Engineer: The target is a nitroreductase family deazaflavin-dependent oxidoreductase from Actinomycetes: MPTVPSDEEFRTYNEGVIREFRANRGTVSRPPFPILLLTTTGARTGRRATVPLGFGVDDEGRVFVVASKAGSPTHPAWFHNLRADPVVTVELGAGSYRARAVVTTGEERDRLYRLVSDGTSAYEQNTDRKFPVIVLEGVPAPA

The starting nanobody, numbered sequentially along its chain, is: QVQLVESGGGLVQPGRSLRLSCAASGYSEEIYYMAWYRQAPGKQRELVASIIFDVVTKYADSVKGRFTISRDNGKNTVYLQMNSLKPEDTAVYYCNVDRNEYWGQGTQVTVSS

Co-folded model of the target and the binder:
């Protein structure tokens, strides 16, 4: 089992995944499951930051992500970014759309988390923090 | 203006197939989300299938394995292939884009012996 990567190891890995994603219409060799790219605006710097994330789809067809950071006791930077500026960019396949990030709470958060964690998630069971679950609701295309 | 035009509905016998189409106009870009909903008499409108670009699909449990949503790459036309139709599929089918933002006028599907 790999150790928790350093911040630099995460960045180098993510840069490789992002490059592969964009070159191959959203198909990557690792991780072995579908991902999206989420681009947020840095809360202090105003600079855009892109991360590859696994995602879920709810019973209404909404795309959502979980702020797990591999079970770290703190939330990932992109979560703090989207709380400061909830308008984000999502890349799926070869397509890209703007979205409003909606942080879910309570029973809604729990319900969505169960859709992606049922029977297999070790991260939340290893920490006292509940992971935020964020719905990525698309901004309508301009006419 | 944004316009949605559905076609392909009709009256068919159980076990037969229909293919619905919805063309969206008035957009300058590819629409990220397109979907089919249906509403039977006395029932609430329900999601049948949705698609994000040509990548992420979602289906109602009642239609999984029988219905397939698809779209033309780079075009704003969505399709619903409906196989093995049952009387319970009888409804008005509505095209939806941008999640509740734009709706078509609906097309009637009636499955009856």
């Amino acid at each position: 089992m790999p150790t928790v990567p350093s911040d630099e190891e995460f960045r180098t890995y993510n840069e490789g995944v992002i490059r592969e994603f964009r070159a191959n219409r959203g198909t990557v060799s690792r991780p072995p499951f579908p991902i999206l790219l989420l681009t947020t605006t840095g809360a202090r710097t105003g600079r855009r930051a892109t991360v590859p994330l696994g995602f879920g789809v709810d019973d209404e067809g909404r795309v959502f992500v979980v702020a797990s950071k591999a079970g770290s006791p703190t939330h990932p930077a992109w979560f703090h970014n989207l709380r400061a500026d909830p308008v984000v960019t999502v890349e799926l396949g070869a397509g890209s759309y703007r979205a409003r990030a909606v942080v879910t709470t309570g029973e809604e958060r729990d319900r969505l988390y169960r859709l992606v964690s049922d029977g297999t998630s070790a991260y939340e069971q290893n920490t006292d923090r509940k992971f935020p679950v964020i719905v990525l609701e698309g901004v309508p295309a301009p006419a | 203006q944004v316009q949605l035009v559905e076609s392909g509905g009709g009256l068919v016998q159980p076990g037969r197939s229909l293919r619905l189409s919805c063309a969206a106009s008035g957009y300058s870009e590819e629409i990220y989300y397109m979907a089919w909903y249906r509403q039977a008499p006395g029932k609430q409108r329900e999601l049948v299938a949705s698609i994000i670009f040509d990548v992420v699909t979602k289906y109602a449990d009642s239609v999984k394995g029988r219905f397939t949503i698809s779209r033309d790459n780079g075009k704003n036309t969505v399709y619903l292939q409906m196989n093995s139709l049952k009387p319970e599929d009888t409804a008005v089918y509505y095209c939806n884009v941008d999640r509740n933002e734009y709706w078509g006028q609906g097309t009637q599907v009636t499955v009856s012996s």

Analyst: Every structure and binding outcome here is a computational prediction, not a measurement.

Engineer: What's the verdict on Y32->R/F53->L in the starting binder?

Analyst: Strongly detrimental to predicted binding. Y32 in CDR1 rests against target Y97 and G138, hydrogen-bonding to the latter's backbone, while F53 in CDR2 covers target G95, S96 and Y97. With both rings gone, no reliable pose emerges. The starting design remains our reference.

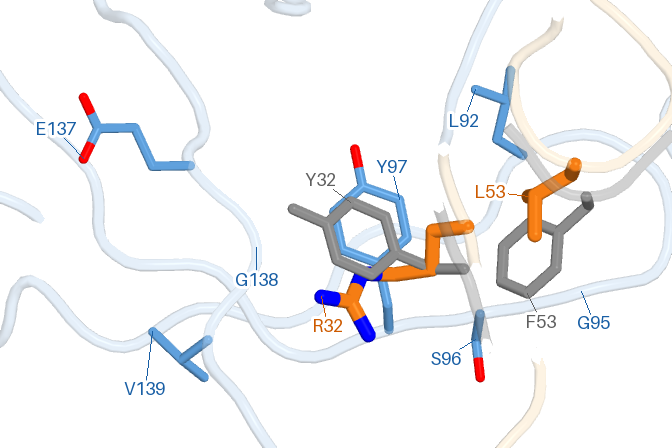
Y32->R/F53->L near target G95, S96, Y97 and G138, with old side chains gray, new ones orange and target residues blue. These views use one predicted model apiece and draw its polar contacts as dashes; only those that persist from model to model count as bonds in the text.

Engineer: How does S28->H/D54->S change affinity?

Analyst: It probably lowers it. Binder S28 only grazes target P142, and histidine finds no lasting partner. Position 54 makes no stable contact either way, so the contacts explain little.

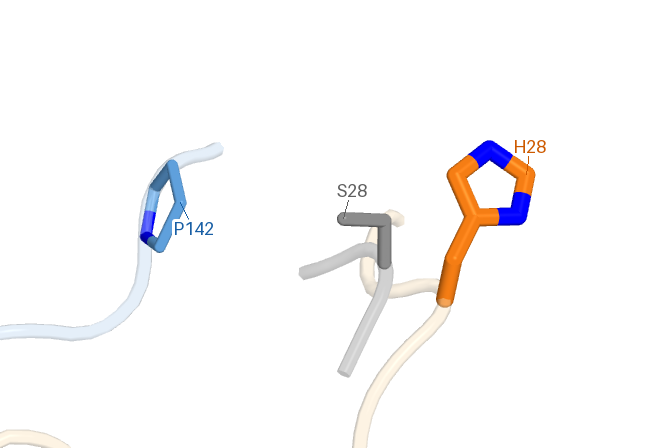
S28->H beside target P142.

Engineer: Would G26->S/D54->S be an upgrade?

Analyst: No, a predicted downgrade. Binder G26 loses its faint touch on target A143, and binder Y27 and D98 lose contacts with target A141, although binder R99 gains a salt bridge to target E137. D54->S is common to both weaker designs, but is never tested alone.

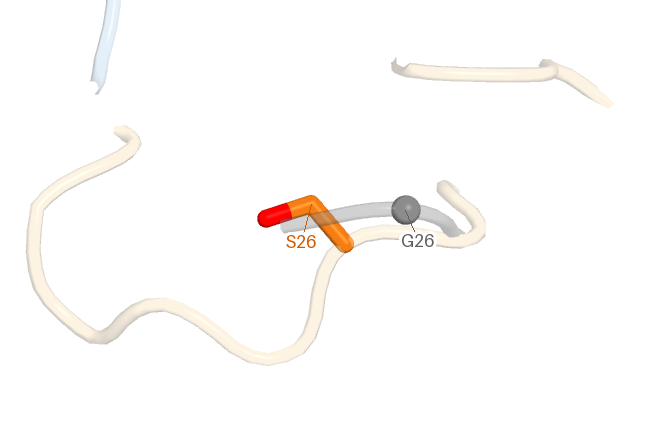
G26->S, with the old binder laid onto the new pose and no target residue close enough to draw.

Engineer: True or false: E29->V/Y32->S strengthens binding.

Analyst: False; predicted binding gets much weaker, with no dependable pose. Binder E29 has no regular partner in the reference, so the likelier cause is serine being too short to replace Y32 against target Y97 and G138.

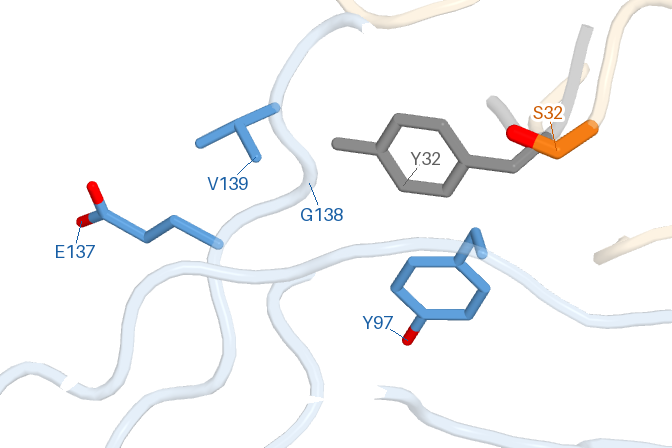
Y32->S near target Y97, E137 and G138.

Engineer: Verdict on Y27->E/R99->K?

Analyst: Highly detrimental in the prediction, leaving the pose uncertain. Binder Y27 lies against target A141, a nonpolar spot ill-suited to glutamate. R99 in CDR3 hydrogen-bonds to the backbone of target E60 and leans on R62. Lysine keeps the charge but lacks arginine's flat, multi-donor tip. Either change could be responsible.

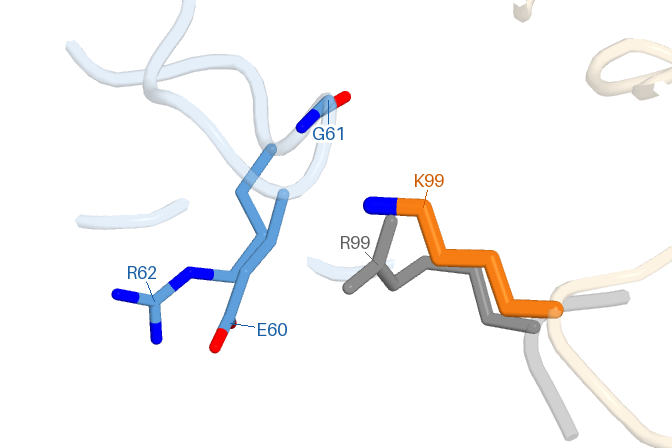
R99->K near target E60, G61 and R62.

Engineer: What does Y27->W/D98->S do to affinity?

Analyst: It probably raises it. Binder W27 keeps the contact with target A141, using a larger ring. Binder S98 still touches target P140 but gives up aspartate's hydrogen bond to the A141 backbone, and binder F53 now reaches target L92. Removing a charge beside proline may help. This becomes the reference.

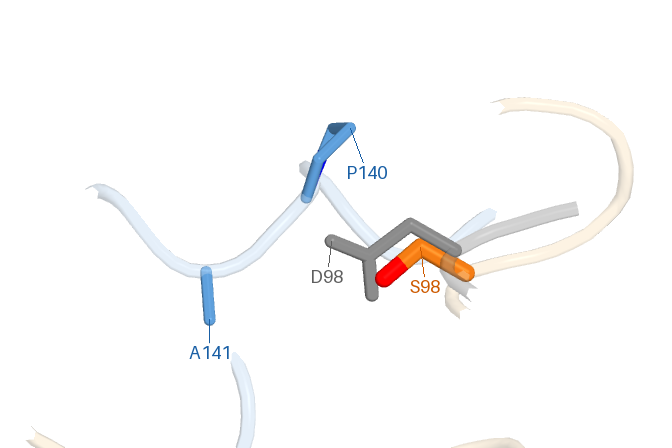
D98->S beside target P140 and A141.

Engineer: Suppose someone swaps in Y32->R/F53->Y. An upgrade?

Analyst: No, a large predicted downgrade, without a credible pose. Binder position 53 keeps a ring for target L92 and G95 through Y97, yet the design still fails. That points toward the loss of Y32, though the added hydroxyl at 53 could also interfere.

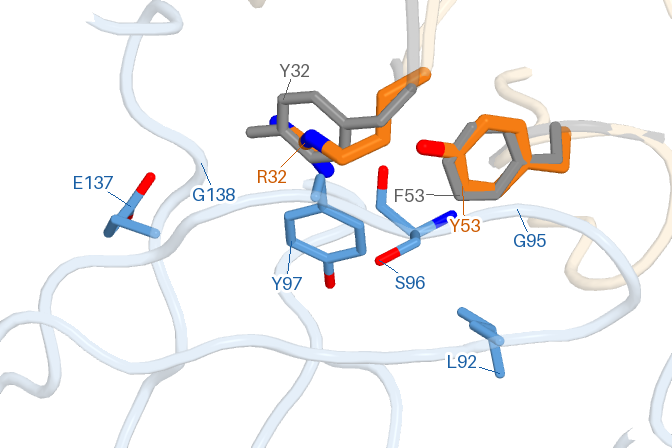
Y32->R/F53->Y near target L92, G95, Y97 and G138.

Engineer: True or false: Y32->P/S50->R improves binding.

Analyst: False; modelled binding weakens. Binder P32 still touches target Y97 but loses G138 and its hydrogen bond. In CDR2, R50 hydrogen-bonds to the backbone of target D58 and presses on G61, which serine only brushed. The pose shifts, giving binder I52 new contacts while others with target D59, E60 and A143 disappear.

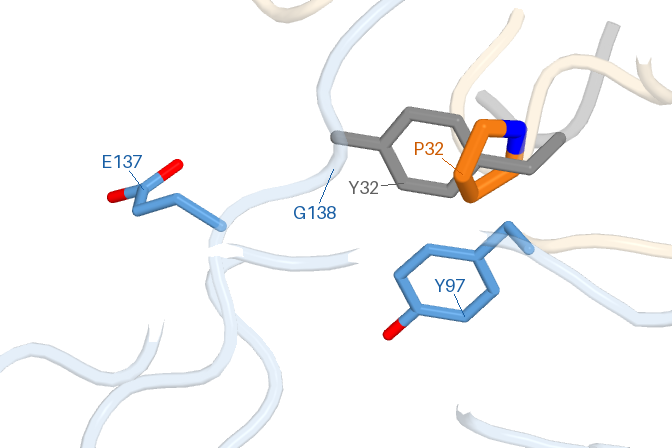
Y32->P near target Y97, E137 and G138.

Engineer: Your verdict on W27->Y/S98->G?

Analyst: Neutral, as predicted, so the reference stays. Binder positions 27 and 98 lose their contacts with target A141 and P140 at little apparent cost. Since tyrosine is back at 27, the earlier gain may owe more to removing D98 than to adding tryptophan.

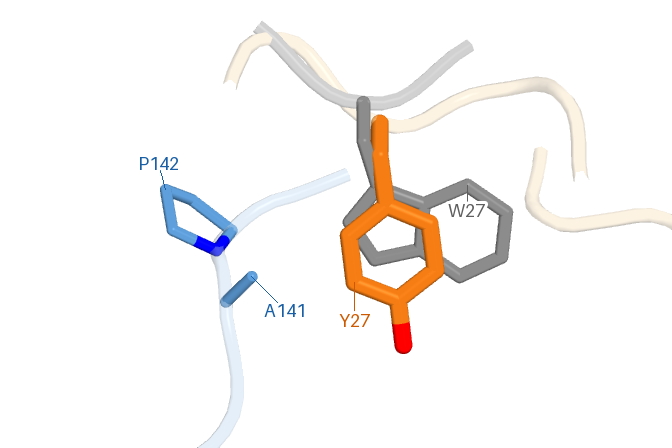
W27->Y beside target A141 and P142.

Engineer: How does R99->E/Y102->R affect affinity?

Analyst: It probably lowers it sharply, and no trustworthy pose remains. In this reference, binder R99 forms salt bridges with target E60 and E137, so glutamate would turn attraction into repulsion. Binder Y102 only skims target P140, making the charge reversal the stronger suspect.

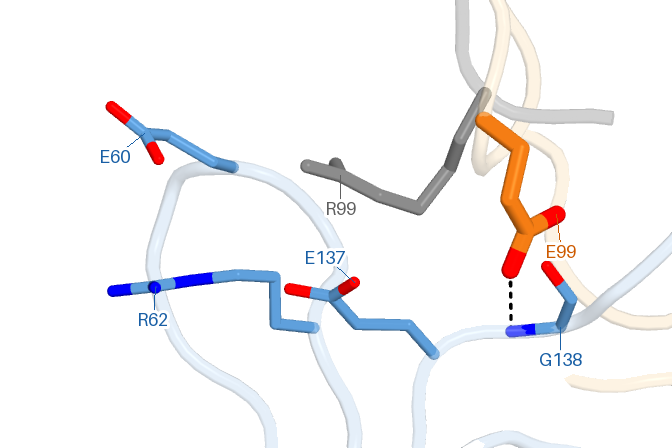
R99->E near target E60, R62 and E137.

Engineer: Would V56->W/S98->L be a step up?

Analyst: Yes, a predicted upgrade, and the new reference. In CDR2, V56 touches target F55 and L92, whereas tryptophan lies over V57 and G61; glycine leaves room for a broad ring. Binder L98 offers target P140 a nonpolar partner. Binder E29 also gains a salt bridge to target R98, and binder E30 a hydrogen bond to the target S96 backbone. The two mutations' shares can't be separated.

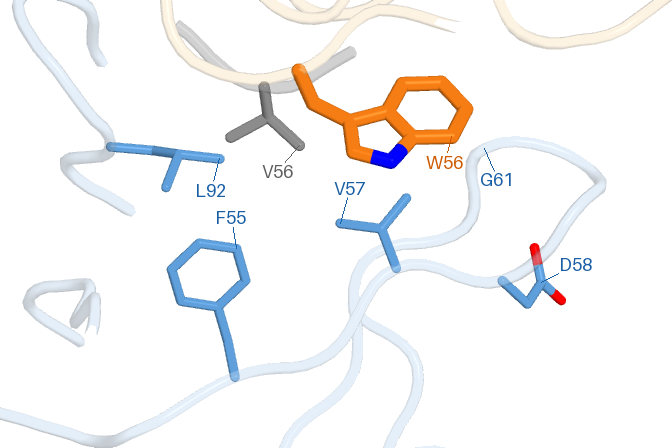
V56->W near target F55, V57, G61 and L92.

Engineer: True or false: E30->R/D54->Y tightens binding.

Analyst: False; it is expected to be far weaker, with no convincing pose. Binder E30 and D54 now hydrogen-bond to the backbone of target S96 and A94, respectively. Carboxylates suit backbone NH groups, and neither arginine nor bulky tyrosine is likely to reproduce that fit.

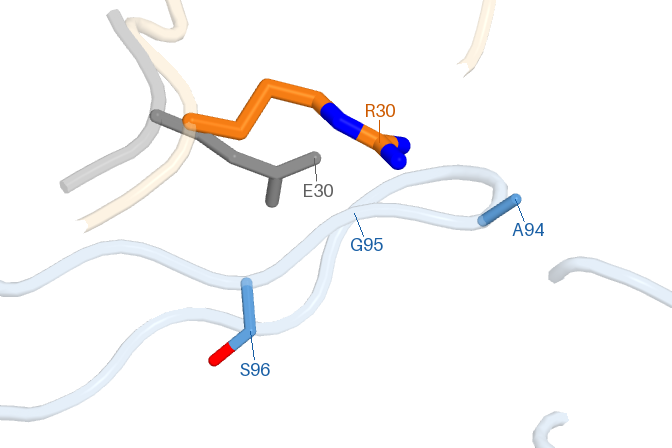
E30->R near target A94, G95 and S96.

Engineer: And the verdict on L98->V/Y102->N?

Analyst: Severely detrimental, by prediction. Both binder residues lie against target P140; valine keeps contact, but asparagine doesn't. Binder S28 gains hydrogen bonds to target A141, but E29 and E30 lose their links to target R98 and S96. Thinner cover on the proline may let CDR1 settle differently.

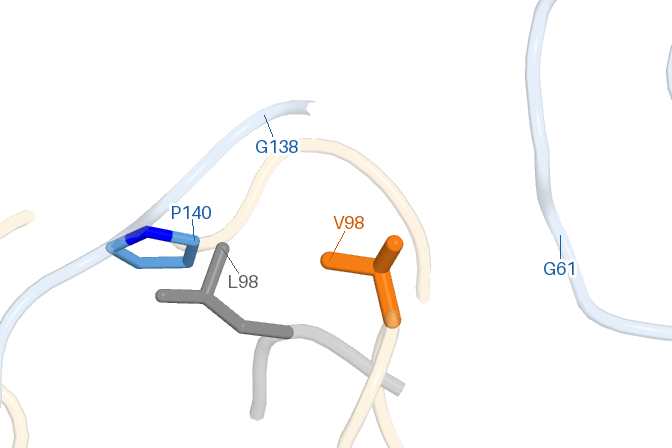
L98->V near target G138 and P140.

Engineer: What happens to affinity with I52->V/F53->T?

Analyst: It probably rises. Binder V52 keeps target G61 but lets go of V57. Binder T53 retains contact with target L92, G95 and Y97, loses S96, and adds a hydrogen bond to the L92 backbone. Smaller side chains may allow a closer fit, since binder E30, Y32 and D54 gain packing on target G95, E137 and A94, respectively. Both mutations join the reference.

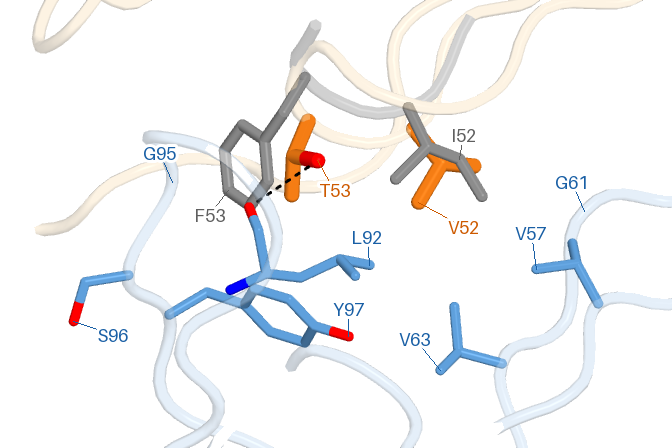
I52->V/F53->T near target V57, G61, L92, G95 and Y97.

Engineer: Is Y32->R/D54->L an upgrade?

Analyst: No, a steep predicted downgrade, with the pose unresolved. Binder Y32 now sits against target Y97, E137 and G138 and hydrogen-bonds to E137. Arginine might pair with that glutamate but lacks the aromatic ring. Leucine cannot replace binder D54's hydrogen bond to the target A94 backbone.

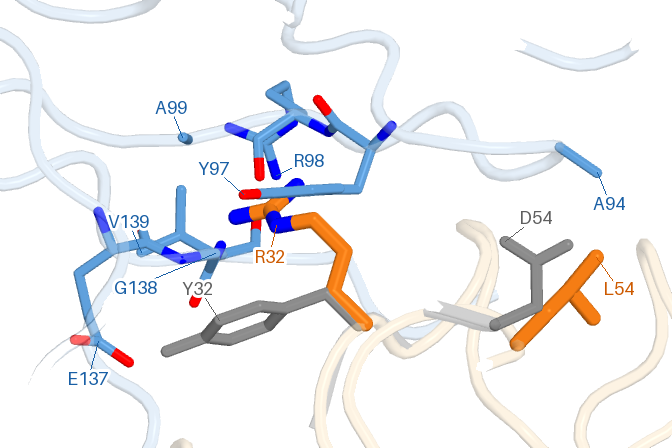
Y32->R/D54->L laid onto the earlier design's pose, near target A94, Y97, E137 and G138.

Engineer: True or false: Y32->L/V55->D strengthens binding.

Analyst: False; computed binding falls greatly, and no firm pose appears. Leucine at binder position 32 is nonpolar but has no hydroxyl for target E137. Aspartate at binder position 55 puts a charge where valine meets target L92. Both could hurt.

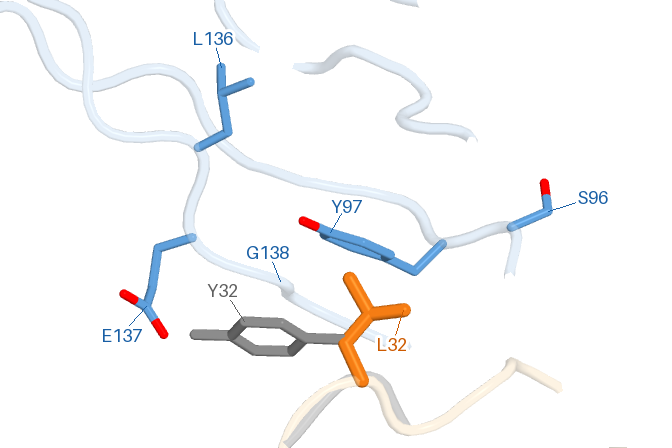
Y32->L laid onto the earlier design's pose, near target Y97, E137 and G138.

Engineer: Which design comes out best overall?

Analyst: The one carrying Y27->W/I52->V/F53->T/V56->W/D98->L, which is predicted to bind far better than the start, with a confidently modelled interface: QVQLVESGGGLVQPGRSLRLSCAASGWSEEIYYMAWYRQAPGKQRELVASIVTDVWTKYADSVKGRFTISRDNGKNTVYLQMNSLKPEDTAVYYCNVLRNEYWGQGTQVTVSS

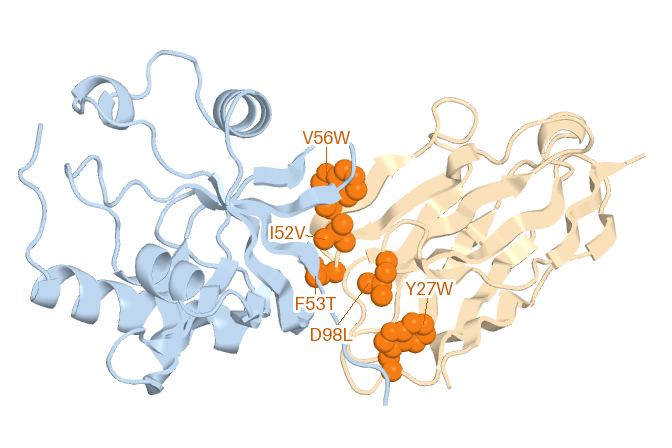
The final complex, with the target pale blue, the binder pale orange and side chains that differ from the start as orange spheres.

Engineer: So what does this target want from a binder?

Analyst: The predictions favor tyrosine at binder position 32, against target Y97, E137 and G138, and arginine at 99, reaching target E137 and the E60 and G61 backbone. Every design replacing either fares worse, though always alongside another mutation.

In CDR2, they favor compact V52 and T53, nonpolar V55 against target L92, and broad W56 over target V57 through G61. Acidic side chains fit at binder 29, opposite target R98, and at 30 and 54, against the target S96 and A94 backbone. Binder W27 and L98 cover target P140, while the backbone of binder G26 and S28 pairs with target A143 and A141.

They argue against reversing the charge at binder 30 or 99, adding charge at 27 or 55, replacing D54, and shrinking L98 and Y102 together.